Designing a minibinder against an NAD(P)-binding domain

How can a small protein grip a surface where charged and greasy side chains lie close together? On this NAD(P)-binding domain-containing protein, acidic groups border nonpolar patches, and covering them displaces water that the charges would rather keep.

The target sequence is: MKIALVGAHGKVGRLLVPILVDHDAAVTGIVRAEEQLPLVRRLGGEPLLLDVEHSPVDQLTAALGGFDAVVWSAGAGGGDPERTYAVDRDAASRTMDAAAAAGVSRYLMVSWIGSVPDHGVDPDSSFFAYADAKLAADDHLRGTDLDWTILGPGTLTDDDPTGAIRVVGDGADGLDGADDVPGGAASQVSRADVAMVVAQAVRTPATVGRFVRFTAGDTPILEALDR

The starting binder, with two helices and an acidic tail, is: MSRRERIIERERRRFERILREIIRLALYLYDRSKEGSPEERKFYRDLIRKLQVLYMRFRRFYDALFDEEEEEDEDDYWDY

Modelled complex:
């Protein structure tokens, strides 16, 4: 399987590259800066210098030709609402359109557990732009003909992996489980477990057309995704 | 290449192969877990989870051991 990974230098992405390679994938790790190329190589991926934030759809389409899947694990990193909209909404949406135009049908996006129209995030919160951007990107992806999966992890931590999650909801319309999202520590999930979920989900046909909301939990990842 | 460098490179390749073998075993057990009794399926799924946790712990150890000299803490394309 030939995978284009957007966000390969990120905290989830750098965990994900070697996991995908160890699952016998040929991984192209998309990064925005030349200094990020060596890390992708060390992790076993093939780096691709491409600034998705500023690339038009036709450039993205050309870059995505010949892949079996696109995995989106990128984000602006918070702190700047304009950049959050430019990356998490606009670049994400252009990349979805580019994948479709390039003939890449499998598209997996990392979103967040609370992404629904009535998410309740305070407009004055620093998190609002992120929630708003991710929702718009989720809606765009659901509107495509791609074989998409949206993953909605809870609050990310650097805890040790457990190999298990709790699925809060996984319905096709993106609303399943949204009212049951736990608060506080119960909403947490490690980045290591998220990377394992991504690596398994991209290979799991049962996840196509699903928005899988999850936290840390007691269900082994393979079982949780094969529903 | 010095003697020390050759030894390090050999052990790096062995360790990477072991990590891939753990994952391949987990995938094999997953395919088998679909065919057994309820007790056999639970046993295989529990074993697969343990193998995945073991893989991740060794992967993180390997990355820390063999990539320590160029660790970067920040980038412009990162998660939440």
């Amino acid at each position: 399987m030939k995978i284009a990974l957007v966000g390969a230098h990120g905290k989830v992405g750098r965990l994900l590259v070697p996991i995908l390679v160890d699952h016998d994938a040929a991984v192209t790790g998309i990064v925005r800066a030349e200094e990020q190329l060596p890390l992708v190589r060390r992790l076993g991926g093939e780096p691709l210098l491409l600034d998705v934030e500023h690339s038009p759809v036709d450039q993205l389409t050309a870059a995505l030709g010949g892949f079996d899947a696109v995995v989106w694990s990128a984000g602006a990193g918070g702190g700047d609402p304009e950049r959050t909209y430019a990356v998490d909404r606009d670049a994400a949406s252009r990349t979805m359109d580019a994948a479709a135009a390039a003939g890449v049908s499998r598209y997996l996006m990392v979103s967040w557990i609370g992404s629904v129209p009535d998410h309740g995030v305070d407009p004055d919160s620093s998190f609002f732009a992120y929630a708003d951007a991710k929702l718009a990107a989720d809606d765009h992806l659901r509107g495509t003909d791609l074989d998409w999966t949206i993953l909605g992890p809870g609050t990310l931590t650097d805890d040790d992996p457990t190999g298990a999650i709790r699925v809060v909801g996984d319905g096709a319309d993106g609303l399943d489980g949204a009212d049951d999202v736990p608060g506080g520590a119960a909403s947490q999930v490690s980045r290591a477990d998220v990377a394992m979920v991504v690596a398994q989900a991209v290979r799991t046909p049962a996840t196509v057309g699903r928005f899988v909301r999850f936290t840390a939990g007691d269900t082994p990842i393979l079982e949780a995704l094969d529903r | 290449m010095s003697r020390r460098e050759r030894i390090i490179e050999r052990e790096r390749r062995r360790f990477e192969r072991i990590l891939r073998e753990i994952i391949r075993l987990a995938l094999y057990l997953y395919d088998r877990s679909k065919e057994g009794s309820p007790e056999e399926r639970k046993f295989y799924r529990d074993l697969i989870r343990k193998l995945q946790v073991l893989y991740m712990r060794f992967r993180r150890f390997y990355d820390a051991l063999f990539d320590e000299e160029e660790e970067e803490d920040e980038d412009d394309y990162w998660d939440y």

All structures and binding effects here are computed, and none of these binders has been made or measured. Mutations are always in the binder, and the residues they contact belong to the target.

What does Lys34→Arg/Val53→Gln do, given that Lys34 in the first helix has no steady partner and Val53 in the second rests on the target's Pro161 and Thr162? Predicted binding is essentially unchanged, so the starting design stays. Arg34 grazes Asp226, while Gln53 keeps only Thr162. The binder shifts, and its Arg20 loses a salt bridge as other contacts form, so gains may offset losses.

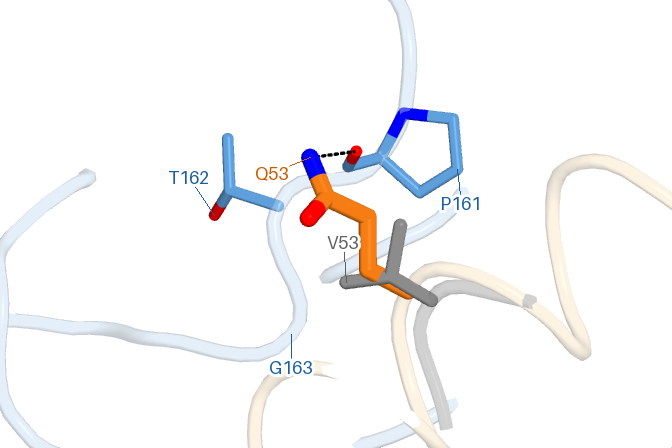
Val53→Gln is shown by target Pro161, Thr162 and Gly163, with the old side chain gray, the new one orange and target residues blue. Here and below, any dashes link polar atoms that lie close in one sampled model; the discussion ignores those that don't recur across predictions.

Asp76 in the tail forms a salt bridge with target Arg32, so what follows from Asp76→Glu? Expected affinity stays about level, and the mutation is set aside. Glutamate offers the same charge on a longer arm, but its placement is too uncertain to interpret.

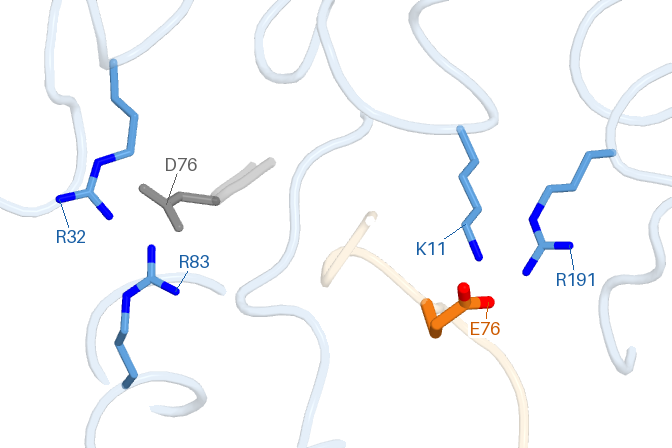
Asp76→Glu is overlaid on the earlier pose, near target Lys11, Arg32, Arg83 and Arg191.

How does Asp75→Lys/Trp78→Ala fare, when Asp75 only brushes His9 and Gly10, and Trp78 skims residues including Lys11 and Gly75? It roughly matches the starting design in silico and is not kept. Lys75 lightly meets the target's Ala76 to Gly78, and Ala78 has no lasting contact. Neither original tail residue seems to contribute much.

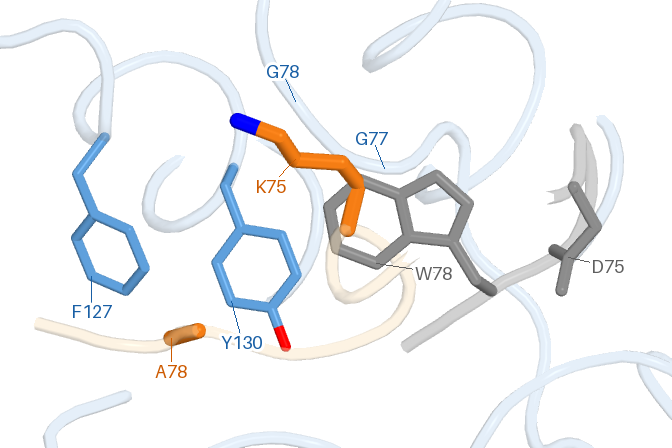
Trp78→Ala/Asp75→Lys is shown with the old binder overlaid on the new pose, near target Gly77, Gly78, Phe127 and Tyr130.

What about Tyr77→Phe/Tyr80→Trp, where Tyr77 grazes Gly75 and Tyr80 lies against Tyr130 and Leu156? Predicted binding hardly moves, and the tyrosines stay. Phe77 settles against Val12, Val110 and Leu156, while Trp80 moves to Phe127. The tail may simply trade one nonpolar contact for another.

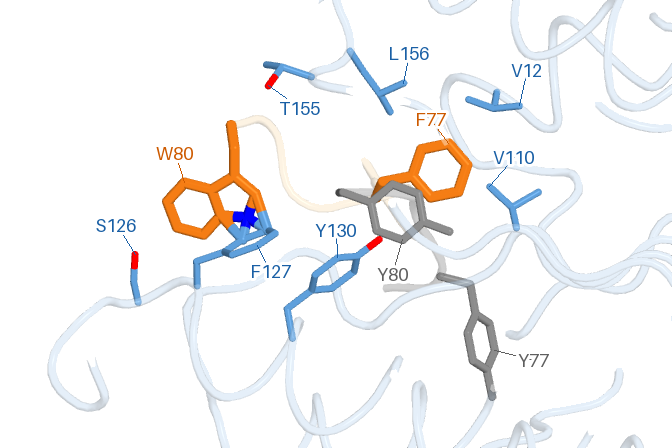
Tyr77→Phe/Tyr80→Trp is shown with the old binder overlaid on the new pose, near target Val12, Val110, Phe127, Tyr130 and Leu156.

With the tail's Glu70 paired to Arg42 and Glu74 lacking a steady partner, what does Glu70→Ile/Glu74→Asp bring? Expected affinity is about the same, and neither mutation is retained. Ile70 leans on Leu39, and Asp74 brushes His9, Lys11 and Gly77. Nonpolar packing perhaps compensates for the missing salt bridge.

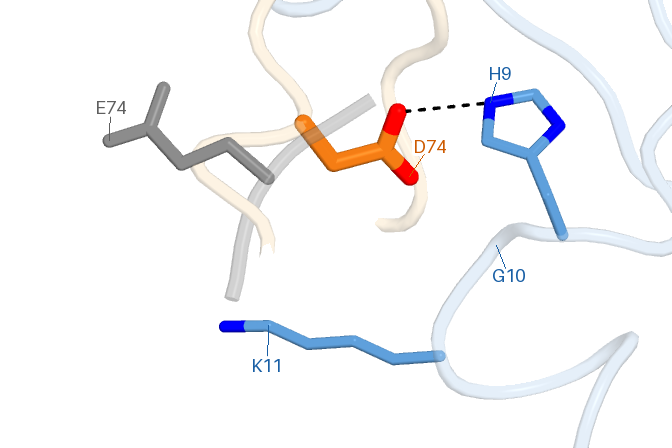
Glu74→Asp is shown beside target His9, Gly10 and Lys11.

What happens when Val53→Ile enlarges the side chain facing Pro161 and Thr162? Predicted binding is effectively unchanged, so valine remains. Ile53 contacts only Thr162, with small packing changes nearby. This target loop apparently has little use for the extra carbon.

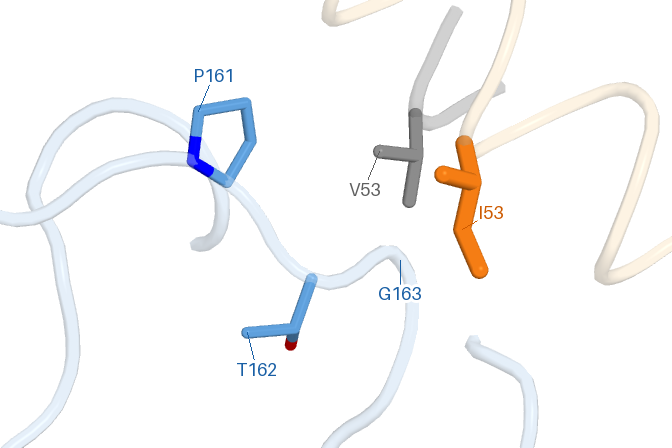
Val53→Ile is shown beside target Pro161, Thr162 and Gly163.

Arg59 in the second helix touches Pro18 and pairs with Asp22, while Asp76 pairs with Arg32, so what does Arg59→Gln/Asp76→Asn do? It is predicted to impair binding and is dropped. Neither new side chain can be placed reliably. Neutral amides cannot form salt bridges, a plausible cause, though the two mutations' effects cannot be separated.

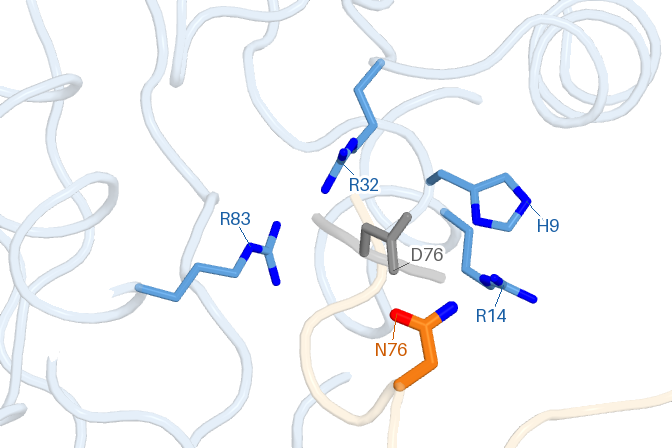
Asp76→Asn is overlaid on the earlier pose, near target His9, Arg14, Arg32 and Arg83.

What comes of Arg20→Lys/Asp76→Glu, which alters the first helix's salt bridge to Asp22 and the tail's to Arg32? This mutant is expected to enhance affinity and becomes the best design so far. Lys20 still touches Asp22 but pairs with the target's Asp24, while Glu76 holds Arg32. Since Asp76→Glu alone makes little difference, the relocated lysine bridge probably matters, although the two may act together.

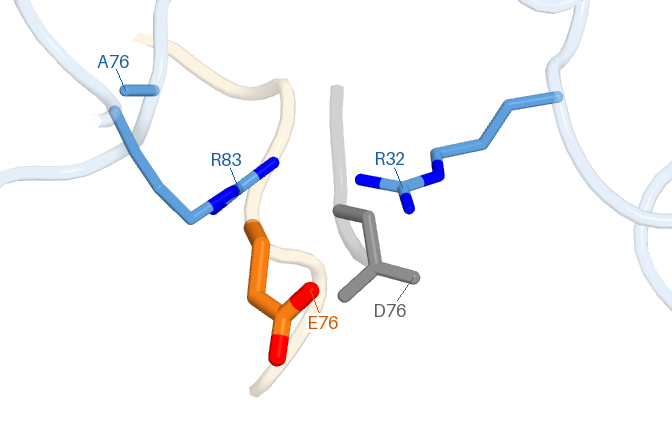
Asp76→Glu is shown with target Arg32, Ala76 and Arg83.

On this new background, what is the effect of Ala26→Val, at a first-helix position that just reaches Leu222? Predicted binding is greatly improved, and the mutation is carried forward. Val26 only grazes Gln200 and Leu222, too little to explain the gain directly. Its bulk may reseat the helices, since the pose shifts and the binder's Gln52 gains a hydrogen bond to Gln200.

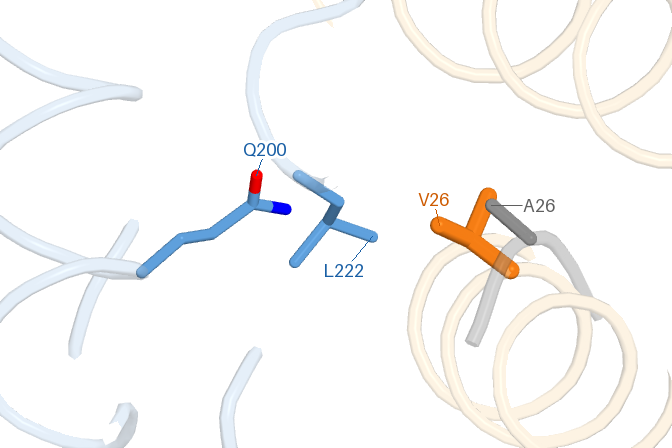
Ala26→Val is shown beside target Gln200 and Leu222.

How does Val26→Ile/Met56→Phe compare, given Val26's light contacts and Met56's seat in the second helix against Pro161, Ala192, Asp193 and Met196? It outperforms the best design so far in silico and replaces it. Ile26 brushes Leu222, and Phe56 covers Pro161, Ala192 and Met196. The binder shifts, its Arg49 gaining a salt bridge to Asp218 as its Arg57 and Glu70 lose theirs. A rigid ring may suit this nonpolar patch, but either mutation could be responsible.

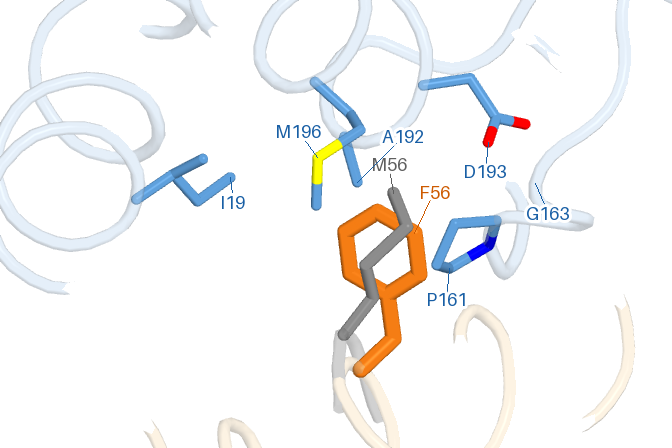
Met56→Phe is shown among target Ile19, Pro161, Ala192, Asp193 and Met196.

Phe66 in the second helix has no steady target contact, so what does Phe66→Arg change? Predicted binding is reduced, and phenylalanine stays. Arg66 hydrogen-bonds to the backbone of Arg42, but the binder's Arg45 and Gln52 lose packing against Pro220 and Gly163. Those losses, or the approach of two positive charges, may outweigh the new bond.

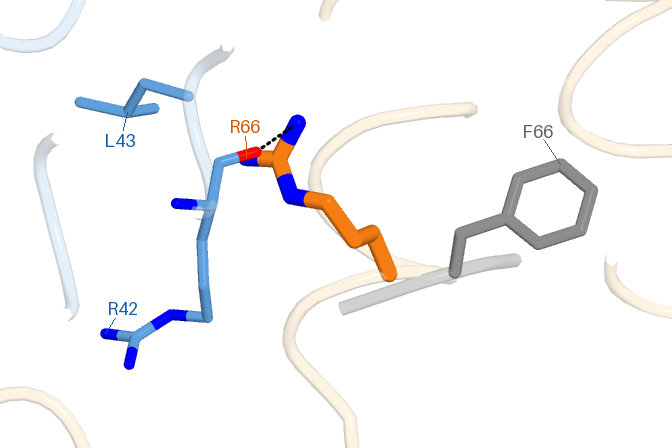
Phe66→Arg is shown beside target Arg42 and Leu43.

What results from Leu27→Asp/Ile48→Leu, where Leu27 rests on Leu222 and Ile48 has no regular partner? The pair is expected to reduce affinity sharply and is discarded. Asp27 forms a salt bridge with Arg203, and Leu48 stays out of contact. The binder shifts, weakening the hold of its Lys20 and Arg24 on the target. Putting a charge where leucine met leucine is the likelier cause, though position 48 could affect the binder's own fold.

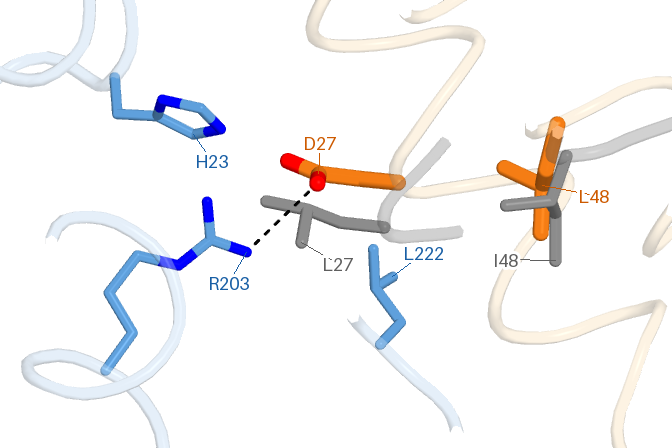
Leu27→Asp/Ile48→Leu is shown with target His23, Arg203 and Leu222.

The first helix's Ile23 lies against the target's Asp22 and His23, so how does Ile23→Val perform? It underperforms by a wide margin in silico, and isoleucine is kept. Val23 touches the same residues, while the binder's Lys20 loses Val21. The contacts do not explain so large an effect, but the missing carbon may loosen a close fit.

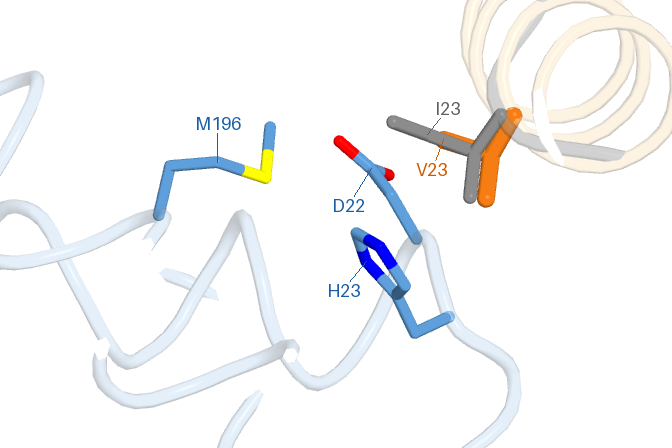
Ile23→Val is shown with target Asp22, His23 and Met196.

What does Tyr55→Asn/Glu72→Asp do, when Tyr55 in the second helix lies across Ile19, Asp22 and Met196, hydrogen-bonding to Asp22, and the tail's Glu72 has no steady partner? It is predicted to impair binding severely and is not adopted. Asn55 keeps the hydrogen bond but loses the packing, Asp72 grazes Arg14, and the pose shifts. Loss of the ring is the probable cause, although it is not tested alone.

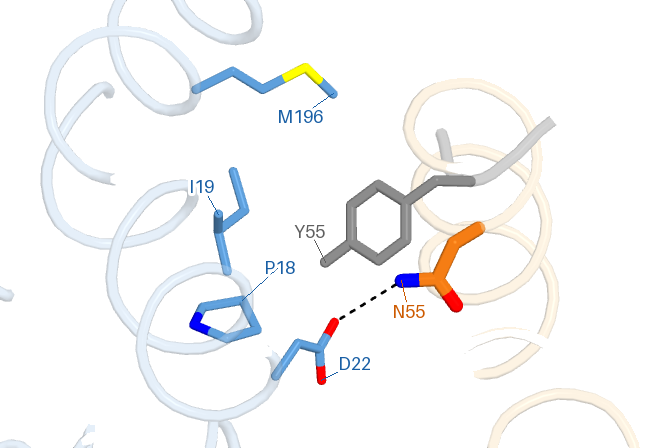
Tyr55→Asn is shown with target Pro18, Ile19, Asp22 and Met196.

What follows from Val53→Pro/Asp79→Glu, with Val53 against Thr162 and Asp79 hydrogen-bonded to the backbone of Lys11 and Val12? Predicted binding is about unchanged, so the best design so far stands. Pro53 only brushes Thr162, and Glu79 just reaches Gly10. Both original contacts appear dispensable, and even proline, which often strains a helix, is tolerated here.

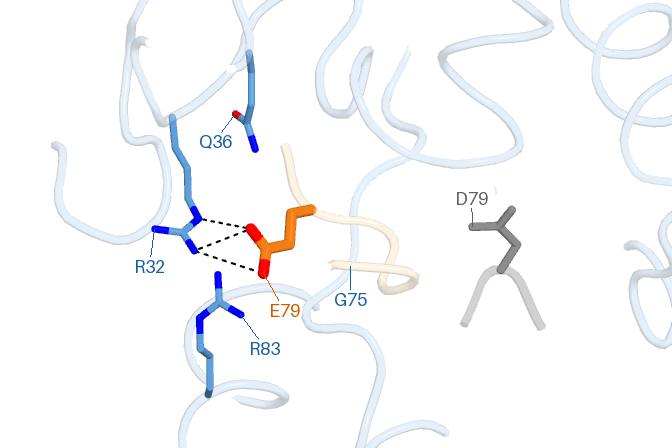
Asp79→Glu is shown with the old binder overlaid on the new pose, near target Arg32, Gln36, Gly75 and Arg83.

The best design overall carries Arg20→Lys/Ala26→Ile/Met56→Phe/Asp76→Glu. Its interface is modelled with confidence, and its predicted binding is greatly improved over the start.

Its sequence is: MSRRERIIERERRRFERILKEIIRLILYLYDRSKEGSPEERKFYRDLIRKLQVLYFRFRRFYDALFDEEEEEDEDEYWDY

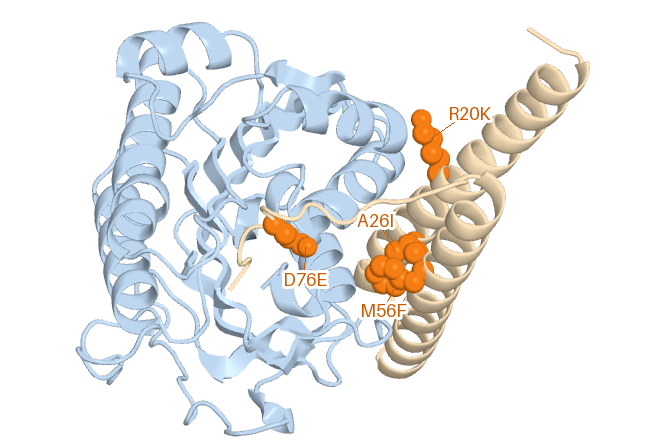
The final complex is shown with the target pale blue, the binder pale orange and side chains that differ from the start as orange spheres.

For this target, the predictions favor closely fitted nonpolar side chains edged by positive charges. On the binder's first helix, that means isoleucine at 23, valine or isoleucine at 26 and probably leucine at 27, facing the target's Asp22, His23 and Leu222. On the second, the favored design lays Tyr55 and Phe56 over the patch around target Met196, though the evidence for each comes from paired mutations. Around them, binder Lys20, Arg24 and Arg59 meet the target's Asp22 and Asp24, while binder Lys34, Arg45, Arg49 and Arg60 pair with Asp226, Glu223, Asp218 and Asp160, respectively. Binder position 53 and much of the tail tolerate variety. The predictions argue against shrinking residue 23 or placing arginine at 66, and probably against an acid at 27, losing the ring at 55 or neutralizing 59 and 76 together.